Designing a minibinder against a MerR family regulator

The target, a bacterial MerR family transcriptional regulator or one domain of it: MNIKEVSDVTGLSADTIRYYERIGLIPKIARKSSGVRNFSESDVAILEFIRCFRSAGMSIERLIEYMGLVQAGDSTVEARIDLLKEEQEELRSRLSEIQQALDRLDYKIENYQTILRGAENQLFTDGGSSFKKGRG

The starting binder, 80 residues long: SSSSLFAAVANALFSRFRQVLRRLDDDDISDDELDEILSIYARIFRSMARRYSRRGDDNASFELRRLLREFQSFKRRYRR

Structure prediction before any mutation:
Amino acid sequence: MNIKEVSDVTGLSADTIRYYERIGLIPKIARKSSGVRNFSESDVAILEFIRCFRSAGMSIERLIEYMGLVQAGDSTVEARIDLLKEEQEELRSRLSEIQQALDRLDYKIENYQTILRGAENQLFTDGGSSFKKGRG
Amino acid sequence: SSSSLFAAVANALFSRFRQVLRRLDDDDISDDELDEILSIYARIFRSMARRYSRRGDDNASFELRRLLREFQSFKRRYRR
Repeated sequence: MNIKEVSDVTGLSADTIRYYERIGLIPKIARKSSGVRNFSESDVAILEFIRCFRSAGMSIERLIEYMGLVQAGDSTVEARIDLLKEEQEELRSRLSEIQQALDRLDYKIENYQTILRGAENQLFTDGGSSFKKGRG
Repeated sequence: SSSSLFAAVANALFSRFRQVLRRLDDDDISDDELDEILSIYARIFRSMARRYSRRGDDNASFELRRLLREFQSFKRRYRR
């Protein structure tokens, strides 16, 4: 496959694919006698793997580290596990922060709706101190 | 004990860095592109040093920091 076909299949721009090759995230791609890049099925599978982990928020740096460990063979399996566990913990931390933000937003929305109803009731049922305004 | 795993990790990444540098010798690459590549690999080595330091593997972390200093020295020479 040429770079345009790989770009269409993977959803990665040709510039991104060239960048990945330049920085060593993917190995140097073989070229035909014409000089055109000739991506193998293995090259496309690597690019799809990279896209998957990039979309999950894994940094370029961490992916280069991981791919280098894979290239080095079975002696680095423990290091690969350690690296992926670290990424997993970072992902869990971000998910928790997002969940906490959503919970706070839900609570504020609920609280304003309650304050709004309370303010309306005070106008009709309690003549004293009815100018009180709610806060979020 | 864990030093042999660390040596394998450091060697794997330094080998990949050297492969990138050999490709750059064949291409007409800008100083900005080179700076970006050097910065990426510096961050990788620094992150590895922090990871092993946090896990109490001080010998491995010390060796990674030493390699980072060598890498930074190389970066200064290459950019001039």

The site on the target includes a helical stretch from Tyr19 to Ile23, the loop after it up to Lys28, and helical surfaces between Glu61 and Glu86 that mix acidic and nonpolar side chains. The binder meets it with its first two helices. All structures and outcomes here are computed, and none is measured.

Substitutions are always in the binder, and target residues are marked as such. Each step is compared with the running best, initially the starting binder.

Step 1. Val20 rests on target Ile23, Arg43 pairs with target Glu61, and Arg51 pairs with target Glu65 and Glu86. Does binding go up, down or stay flat after Val20→Ile, Arg43→Met and Arg51→Glu?

Prediction: Far down, with no reliable bound structure. Removing both arginines from an acidic surface, and adding an acid, probably costs too much attraction.

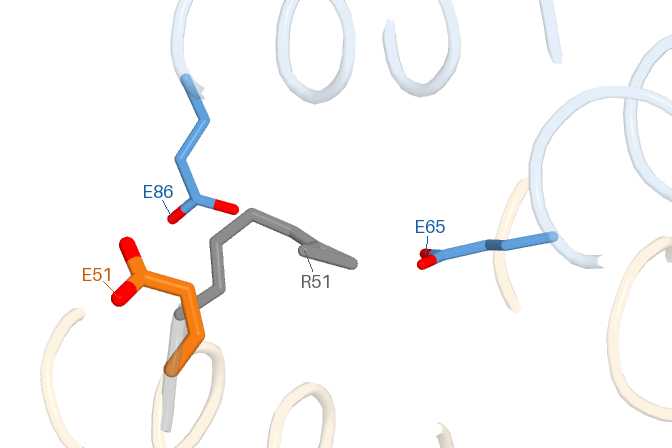
Arg51→Glu overlaid on the earlier pose near target Glu65 and Glu86, with the old side chain gray, the new one orange and target residues blue. Throughout, dashed lines are the polar contacts of just the one model drawn; a bond that most other predictions lack is treated as absent in the text.

Step 2. Gln19 grazes target Gln71, Glu33 lies against target Arg22, and Ile40 against target Ile23. Would Gln19→Glu, Glu33→Lys and Ile40→Glu strengthen binding?

Prediction: No, it would weaken greatly, and the model cannot place the binder confidently. A charge against nonpolar target Ile23 and a lysine beside target Arg22 are both plausible causes.

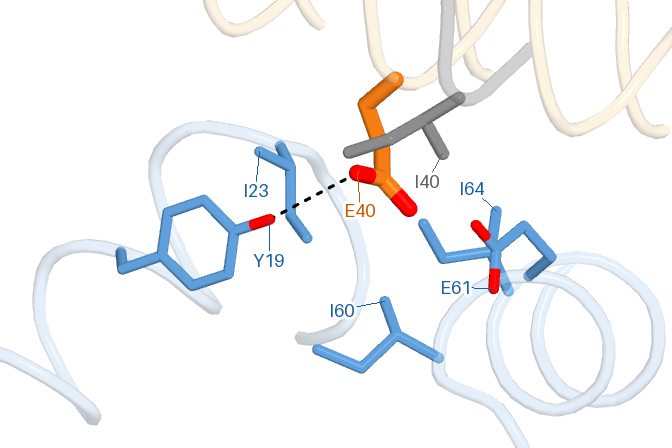
Ile40→Glu with target Tyr19, Ile23, Glu61 and Ile64.

Step 3. Arg23 hydrogen-bonds to the backbone of target Glu21 and leans on target Lys28. Tyr41 bonds to the backbone of target Ile23 and covers target Ile64. Is there a binding penalty from Arg23→Lys and Tyr41→Asn?

Prediction: Yes, a large one, leaving the pose uncertain. Asparagine is probably too short to do either of tyrosine's jobs, though the lysine may contribute.

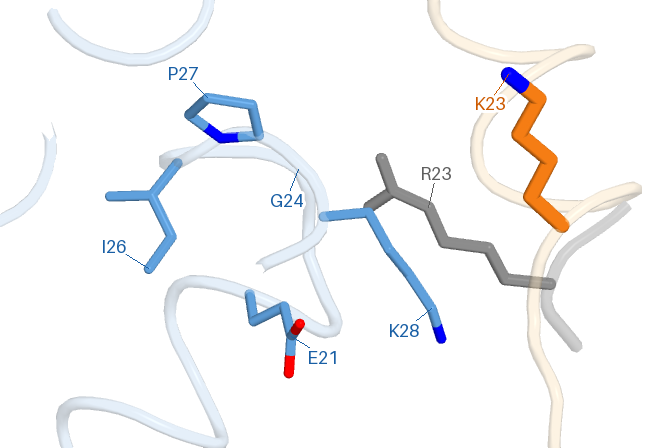
Arg23→Lys with target Glu21, Gly24 and Lys28.

Step 4. Ala8 brushes target Ser75 and Thr76, Ile37 contacts target Ile23, and Arg51 bridges target Glu65 and Glu86. Is the variant with Ala8→Thr, Ile37→Val and Arg51→Ala better, worse or tied?

Prediction: Worse. Thr8 and Val37 keep the old contacts, but Ala51 holds none, and Arg55 loses its salt bridge to target Asp82. Less charge pairing with the acidic patch is the likely cost.

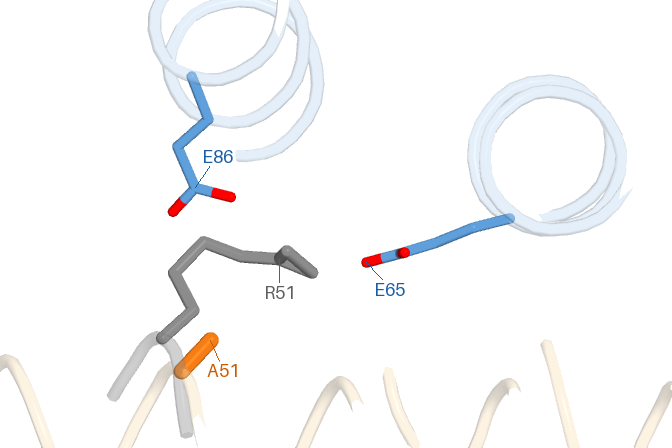
Arg51→Ala with target Glu65 and Glu86.

Step 5. Leu5 sits on target Glu78 and Ala79, Arg23 bonds to the backbone of target Glu21, and Glu33 meets target Arg22. Which way does binding move after Leu5→Asp, Arg23→Asn and Glu33→Pro?

Prediction: It stays about flat. Asp5 faces the like charge of target Glu78, Asn23 loses the backbone bond, and Pro33 hardly reaches the target. A new salt bridge from Asp27 to target Lys28 may compensate.

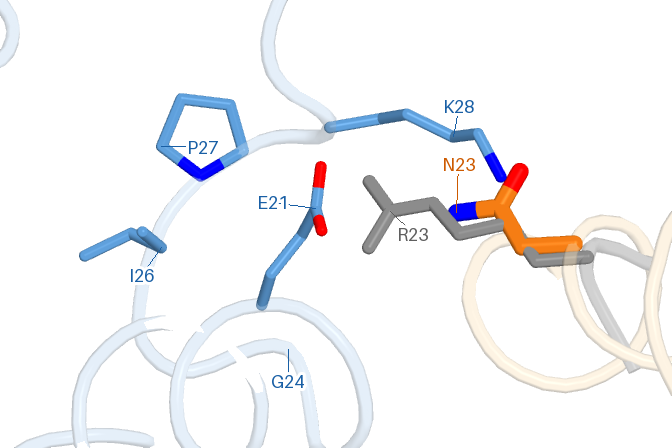
Arg23→Asn with target Glu21, Gly24 and Lys28.

Step 6. Arg16 lies over target Met67 and Gly68, bonding to target Gln71 and the backbones of target Gly24 and Met67. Arg51 serves the acidic patch. If the binder carried Arg16→Glu and Arg51→Met, would it bind more strongly?

Prediction: No, much more weakly, with no dependable pose. Glutamate cannot donate hydrogen bonds to backbone carbonyls and methionine cannot form salt bridges, so both may hurt.

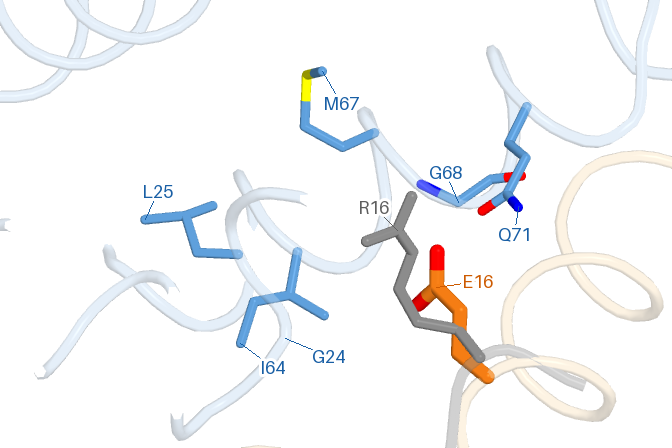
Arg16→Glu overlaid on the earlier pose near target Gly24, Met67, Gly68 and Gln71.

Step 7. Glu33 touches target Arg22, Glu36 hydrogen-bonds to target Tyr19, and Arg51 pairs with two target glutamates. Do Glu33→Lys, Glu36→Tyr and Arg51→Phe carry a binding penalty?

Prediction: Yes, a heavy one, and no convincing complex forms. The likely trouble is lost charge matching in two places, around target Arg22 and at the acidic patch.

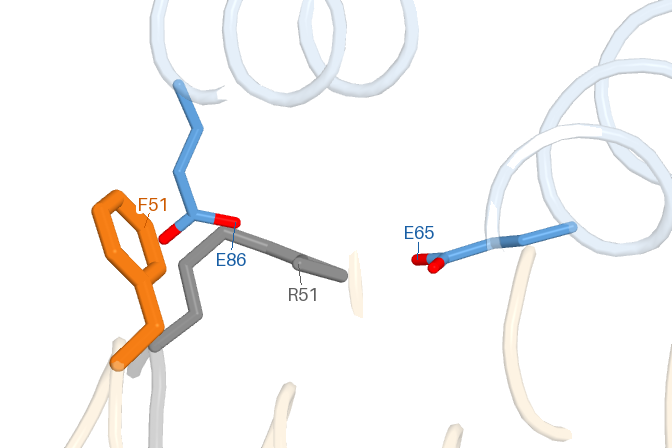
Arg51→Phe overlaid on the earlier pose near target Glu65 and Glu86.

Step 8. Arg16 bonds to the backbones of target Gly24 and Met67, and Arg55 pairs with target Asp82. How would you tag Arg16→Asp with Arg55→Ser: better, worse or tie?

Prediction: Far worse, with the binder's placement unresolved. An acid again faces backbone carbonyls, which may repel it, while serine gives up a salt bridge.

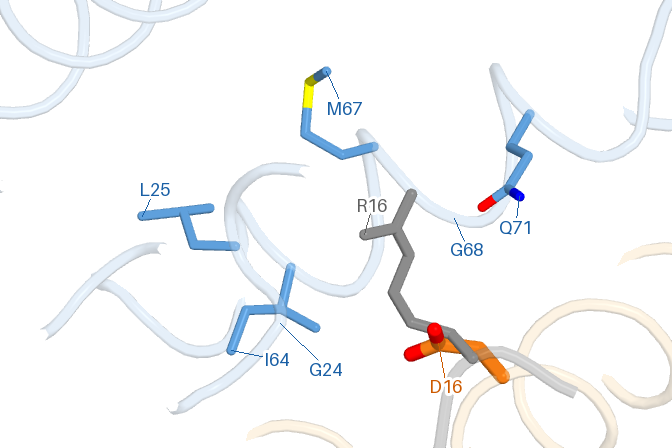
Arg16→Asp overlaid on the earlier pose near target Gly24, Met67 and Gln71.

Step 9. Val9 rests on target Leu69, Arg16 makes its hydrogen bonds, and Arg55 pairs with target Asp82. Is binding up, down or flat after Val9→Lys, Arg16→Phe and Arg55→Lys?

Prediction: Roughly flat. Lys9 lies along target Leu69 and Leu83 and bridges target Asp82 and Glu86, while Lys55 pairs with target Glu86. Phe16 covers target Gly24, Ile64, Gly68 and Gln71. Nonpolar contact and new salt bridges may offset the lost hydrogen bonds.

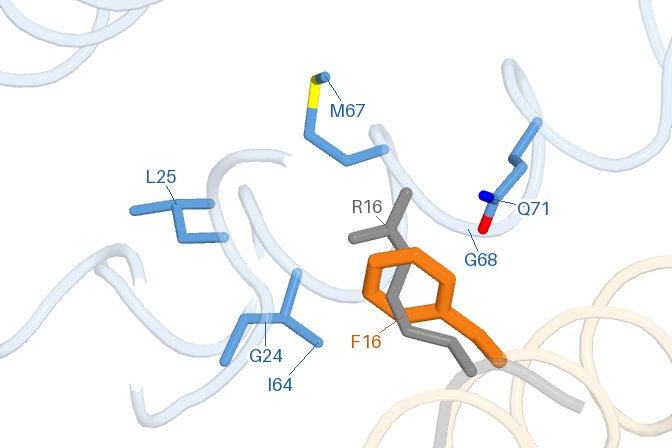
Arg16→Phe with target Gly24, Ile64, Gly68 and Gln71.

Step 10. Arg16, Arg23 and Tyr41 all bond to the target backbone between Glu21 and Gly24. Would binding get stronger with Arg16→Asp, Arg23→Lys and Tyr41→Leu?

Prediction: No, it would fall sharply, and no trustworthy pose emerges. Neither aspartate nor leucine can donate a side-chain hydrogen bond, which probably loosens the grip on this stretch.

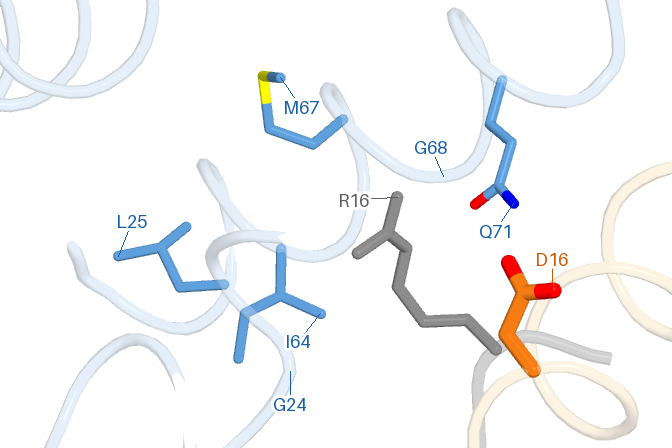
Arg16→Asp overlaid on the earlier pose near target Gly24, Gly68 and Gln71.

Step 11. Leu5 contacts target Glu78 and Ala79, Arg16 lies over target Met67 and Gly68, and Tyr52 skims target Ala79. Any binding penalty from Leu5→Asn, Arg16→Leu and Tyr52→Val?

Prediction: None to speak of, and no bonus either. Asn5 still meets target Ala79, Leu16 makes only light contact, Val52 makes none, and Gln19 gains a hydrogen bond to target Gln71. Position 16 seems to tolerate nonpolar residues better than acids.

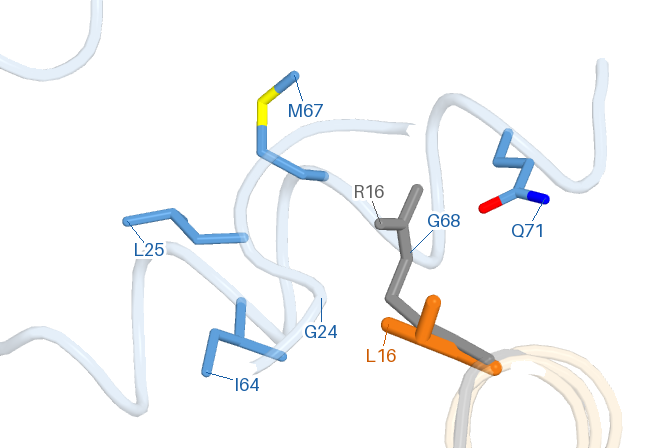
Arg16→Leu with target Gly24, Ile64, Gly68 and Gln71.

Step 12. Ala12 lightly touches target Gly68, Leu69 and Ala72, Ile37 contacts target Ile23, and Met48 lies on target Glu65. Do Ala12→Lys, Ile37→Tyr and Met48→Lys make a better variant, a worse one or a tie?

Prediction: A much worse one, without a credible docking. Larger side chains at 12 and 37 may crowd the interface, though no single cause can be separated out.

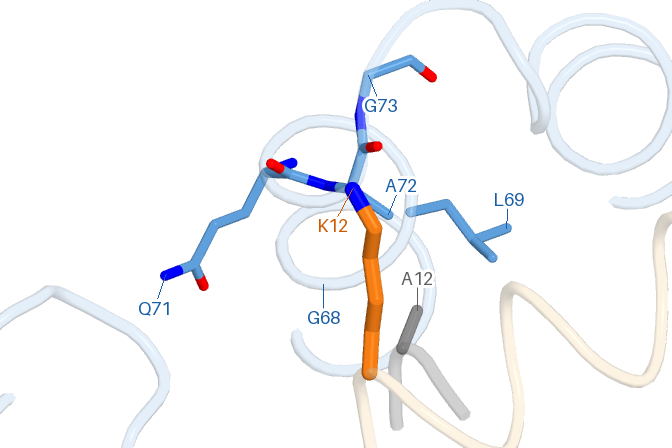
Ala12→Lys overlaid on the earlier pose near target Gly68, Leu69 and Ala72.

Step 13. Leu5 sits on target Glu78 and Ala79, Phe6 has no lasting target contact, and Val9 touches target Leu69. Where does binding go after Leu5→Asn, Phe6→Leu and Val9→Arg?

Prediction: Up, and this becomes the running best with all three substitutions. Asn5 adds a hydrogen bond to target Asp82, and Leu6 stays off the target. Arg9 stretches over target Leu69, Ala79 and Leu83 and bridges target Glu65 and Glu86, despite nearby target Arg62. Its long stem and charged tip plausibly suit this mixed surface. Asp27 and Glu36 also gain salt bridges, to target Lys28 and Arg22 respectively.

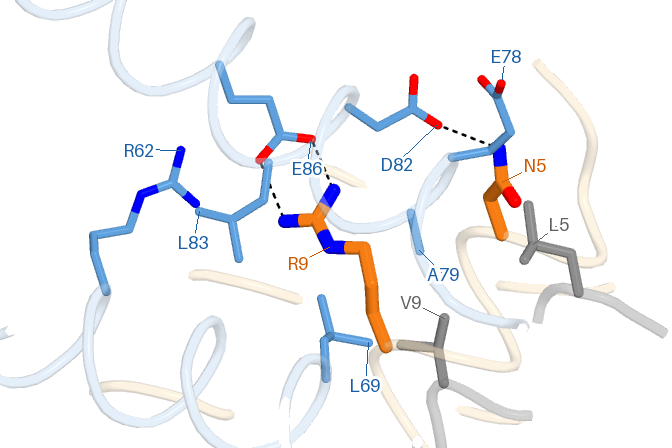
Val9→Arg and Leu5→Asn with target Leu69, Ala79, Asp82, Leu83 and Glu86.

Step 14. Ile29 touches target Arg22, Glu36 pairs with that arginine, and Tyr41 holds target Ile64 and the backbone of target Ile23. Would Ile29→Leu, Glu36→Gln and Tyr41→Gln tighten binding?

Prediction: No, they would weaken it greatly. Leu29 keeps its contact, but both glutamines only graze the target. Losing the salt bridge and the tyrosine's hold probably explains the drop.

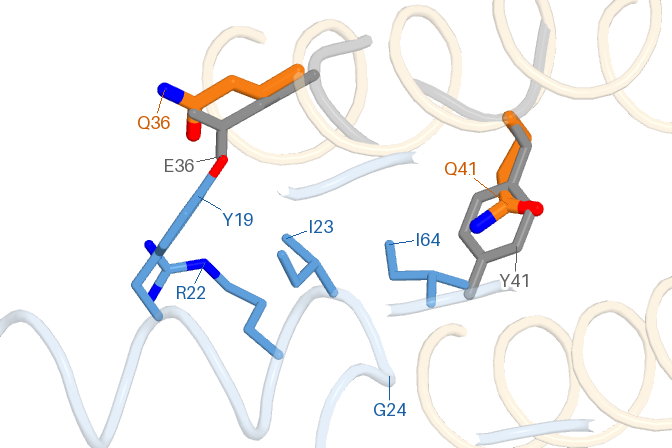
Tyr41→Gln and Glu36→Gln with target Tyr19, Arg22, Ile23 and Ile64.

Step 15. Asp27 pairs with target Lys28. Arg51 bridges target Glu65 and Glu86 but lies near target Arg62. Is there a cost to binding from Asp27→Glu and Arg51→Glu?

Prediction: None; it is a bonus, and both enter the running best. Glu27 keeps the salt bridge, and Asn5 gains a bond to the backbone of target Ala79. Glu51 sits beside the like-charged target Glu86, so its own contacts do not explain the gain. Unlike in step 1, Arg43 remains and Arg9 now serves the same target glutamates, so Arg51 may have become redundant and crowded them with positive charge.

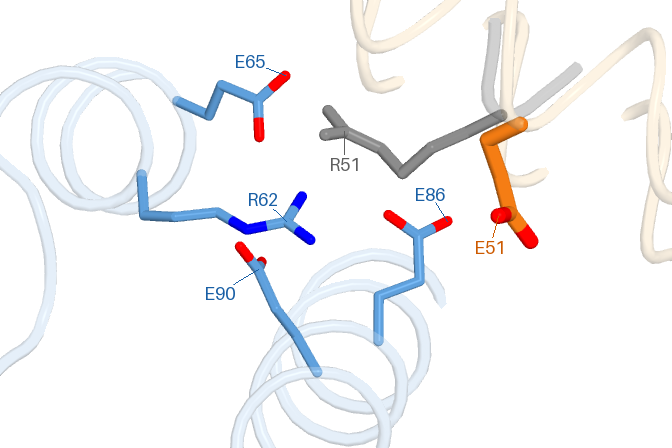
Arg51→Glu with target Arg62, Glu65 and Glu86.

Step 16. Ala8 brushes target Leu69 and Ala79, and Ile40 rests on target Ile23. Better, worse or tie for Ala8→Thr with Ile40→Val?

Prediction: About a tie, so neither is kept. Thr8 settles against target Thr76 and Ala79, while Val40 draws back and Glu33 loses a salt bridge to target Arg22. The gains and losses may cancel.

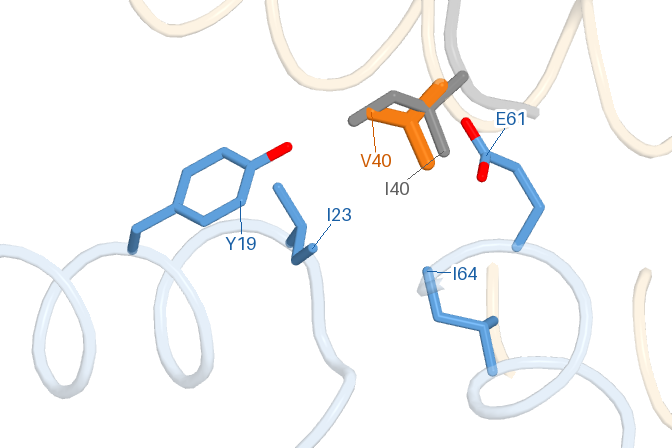
Ile40→Val with target Tyr19, Ile23, Glu61 and Ile64.

Step 17. Ser2 has no regular target contact, Ala8 is marginal, and Ile40 meets target Ile23. Does binding rise, fall or hold after Ser2→Ala, Ala8→Thr and Ile40→Val?

Prediction: It holds about level. The contacts repeat those of step 16, and Ala2 stays off the target, so that extra substitution appears to matter little.

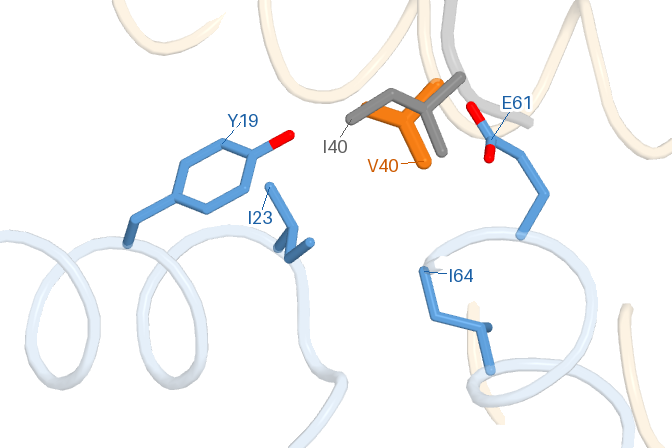
Ile40→Val beside target Tyr19, Ile23, Glu61 and Ile64.

Step 18. Glu27 pairs with target Lys28, Glu33 with target Arg22, and Tyr41 contacts target Ile23 and Ile64. If the binder carried Glu27→Gln, Glu33→Pro and Tyr41→Trp, would it hold on more strongly?

Prediction: No, it would weaken instead. Trp41 preserves both the backbone bond and the nonpolar contact, but Gln27 and Pro33 let go of the target. The two lost salt bridges are the likelier cause. Pro33 was tolerated in step 5, where position 27 remained acidic.

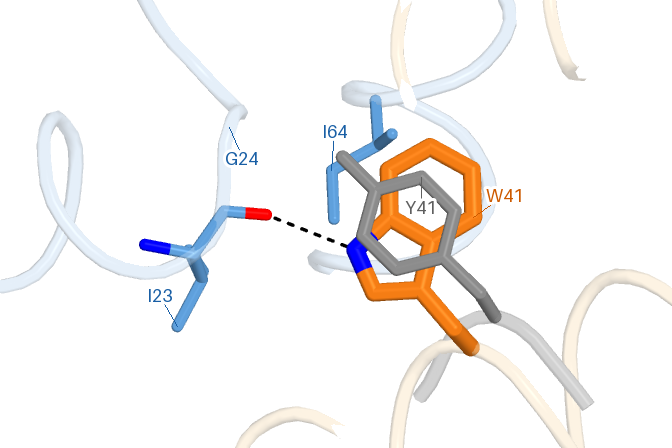
Tyr41→Trp with target Ile23, Gly24 and Ile64.

Step 19. Ala7 has no steady partner on the target, Arg16 bonds to the backbones of target Gly24 and Met67, and Ile40 touches target Ile23. Any binding penalty from Ala7→Val, Arg16→Leu and Ile40→Val?

Prediction: None; binding improves, and all three join the running best. Leu16 lies against target Gly68, Val40 makes only light contacts, and Val7 makes none. Leucine may fit the flat surface at glycine without burying a charge, but it also appeared in the tie at step 11, and the contacts do not settle the cause.

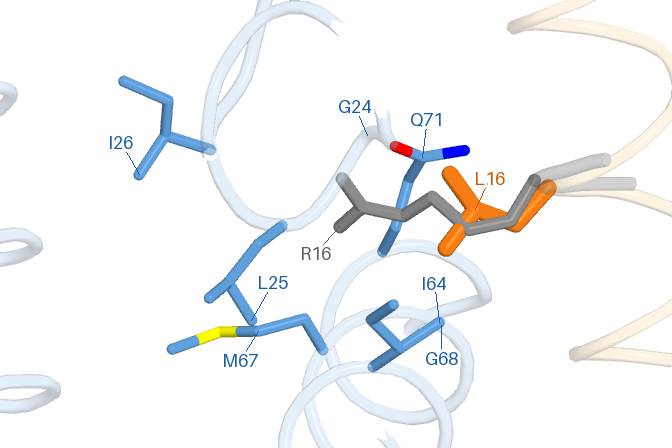
Arg16→Leu with target Gly24, Ile64, Met67, Gly68 and Gln71.

The best design overall combines steps 13, 15 and 19. It is predicted to bind far better than the start, with a confidently modelled interface.

Its sequence: SSSSNLVARANALFSLFRQVLRRLDDEDISDDELDEILSVYARIFRSMAREYSRRGDDNASFELRRLLREFQSFKRRYRR

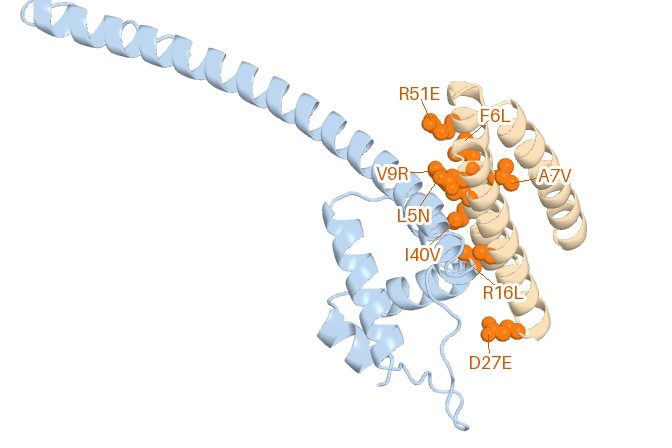
The whole final complex, with the target pale blue, the binder pale orange and side chains that differ from the start as orange spheres.

The predictions favor a binder that matches charge on both sides of a largely nonpolar middle. On the target's acidic side, they favor a long basic residue at binder position 9, lying across target Leu69 and Leu83 to reach target Glu65, Asp82 and Glu86. Binder Arg43 and Arg55 add salt bridges, and Asn5 sits on target Glu78 and Ala79. On the other side, they favor acids at binder positions 27, 33 and 36, facing target Lys28 and Arg22.

In the middle, the favored binder has a large aromatic hydrogen-bond donor at 41, a small residue at 12, and nonpolar residues at 16, 37, 40, 44 and 48. Most of these preferences are inferred from grouped substitutions, and position 44 was never varied. The predictions argue against acids at 16 or 40, lysine at 33, smaller residues at 41, and removing Arg51 before another basic residue covers the target's acidic patch.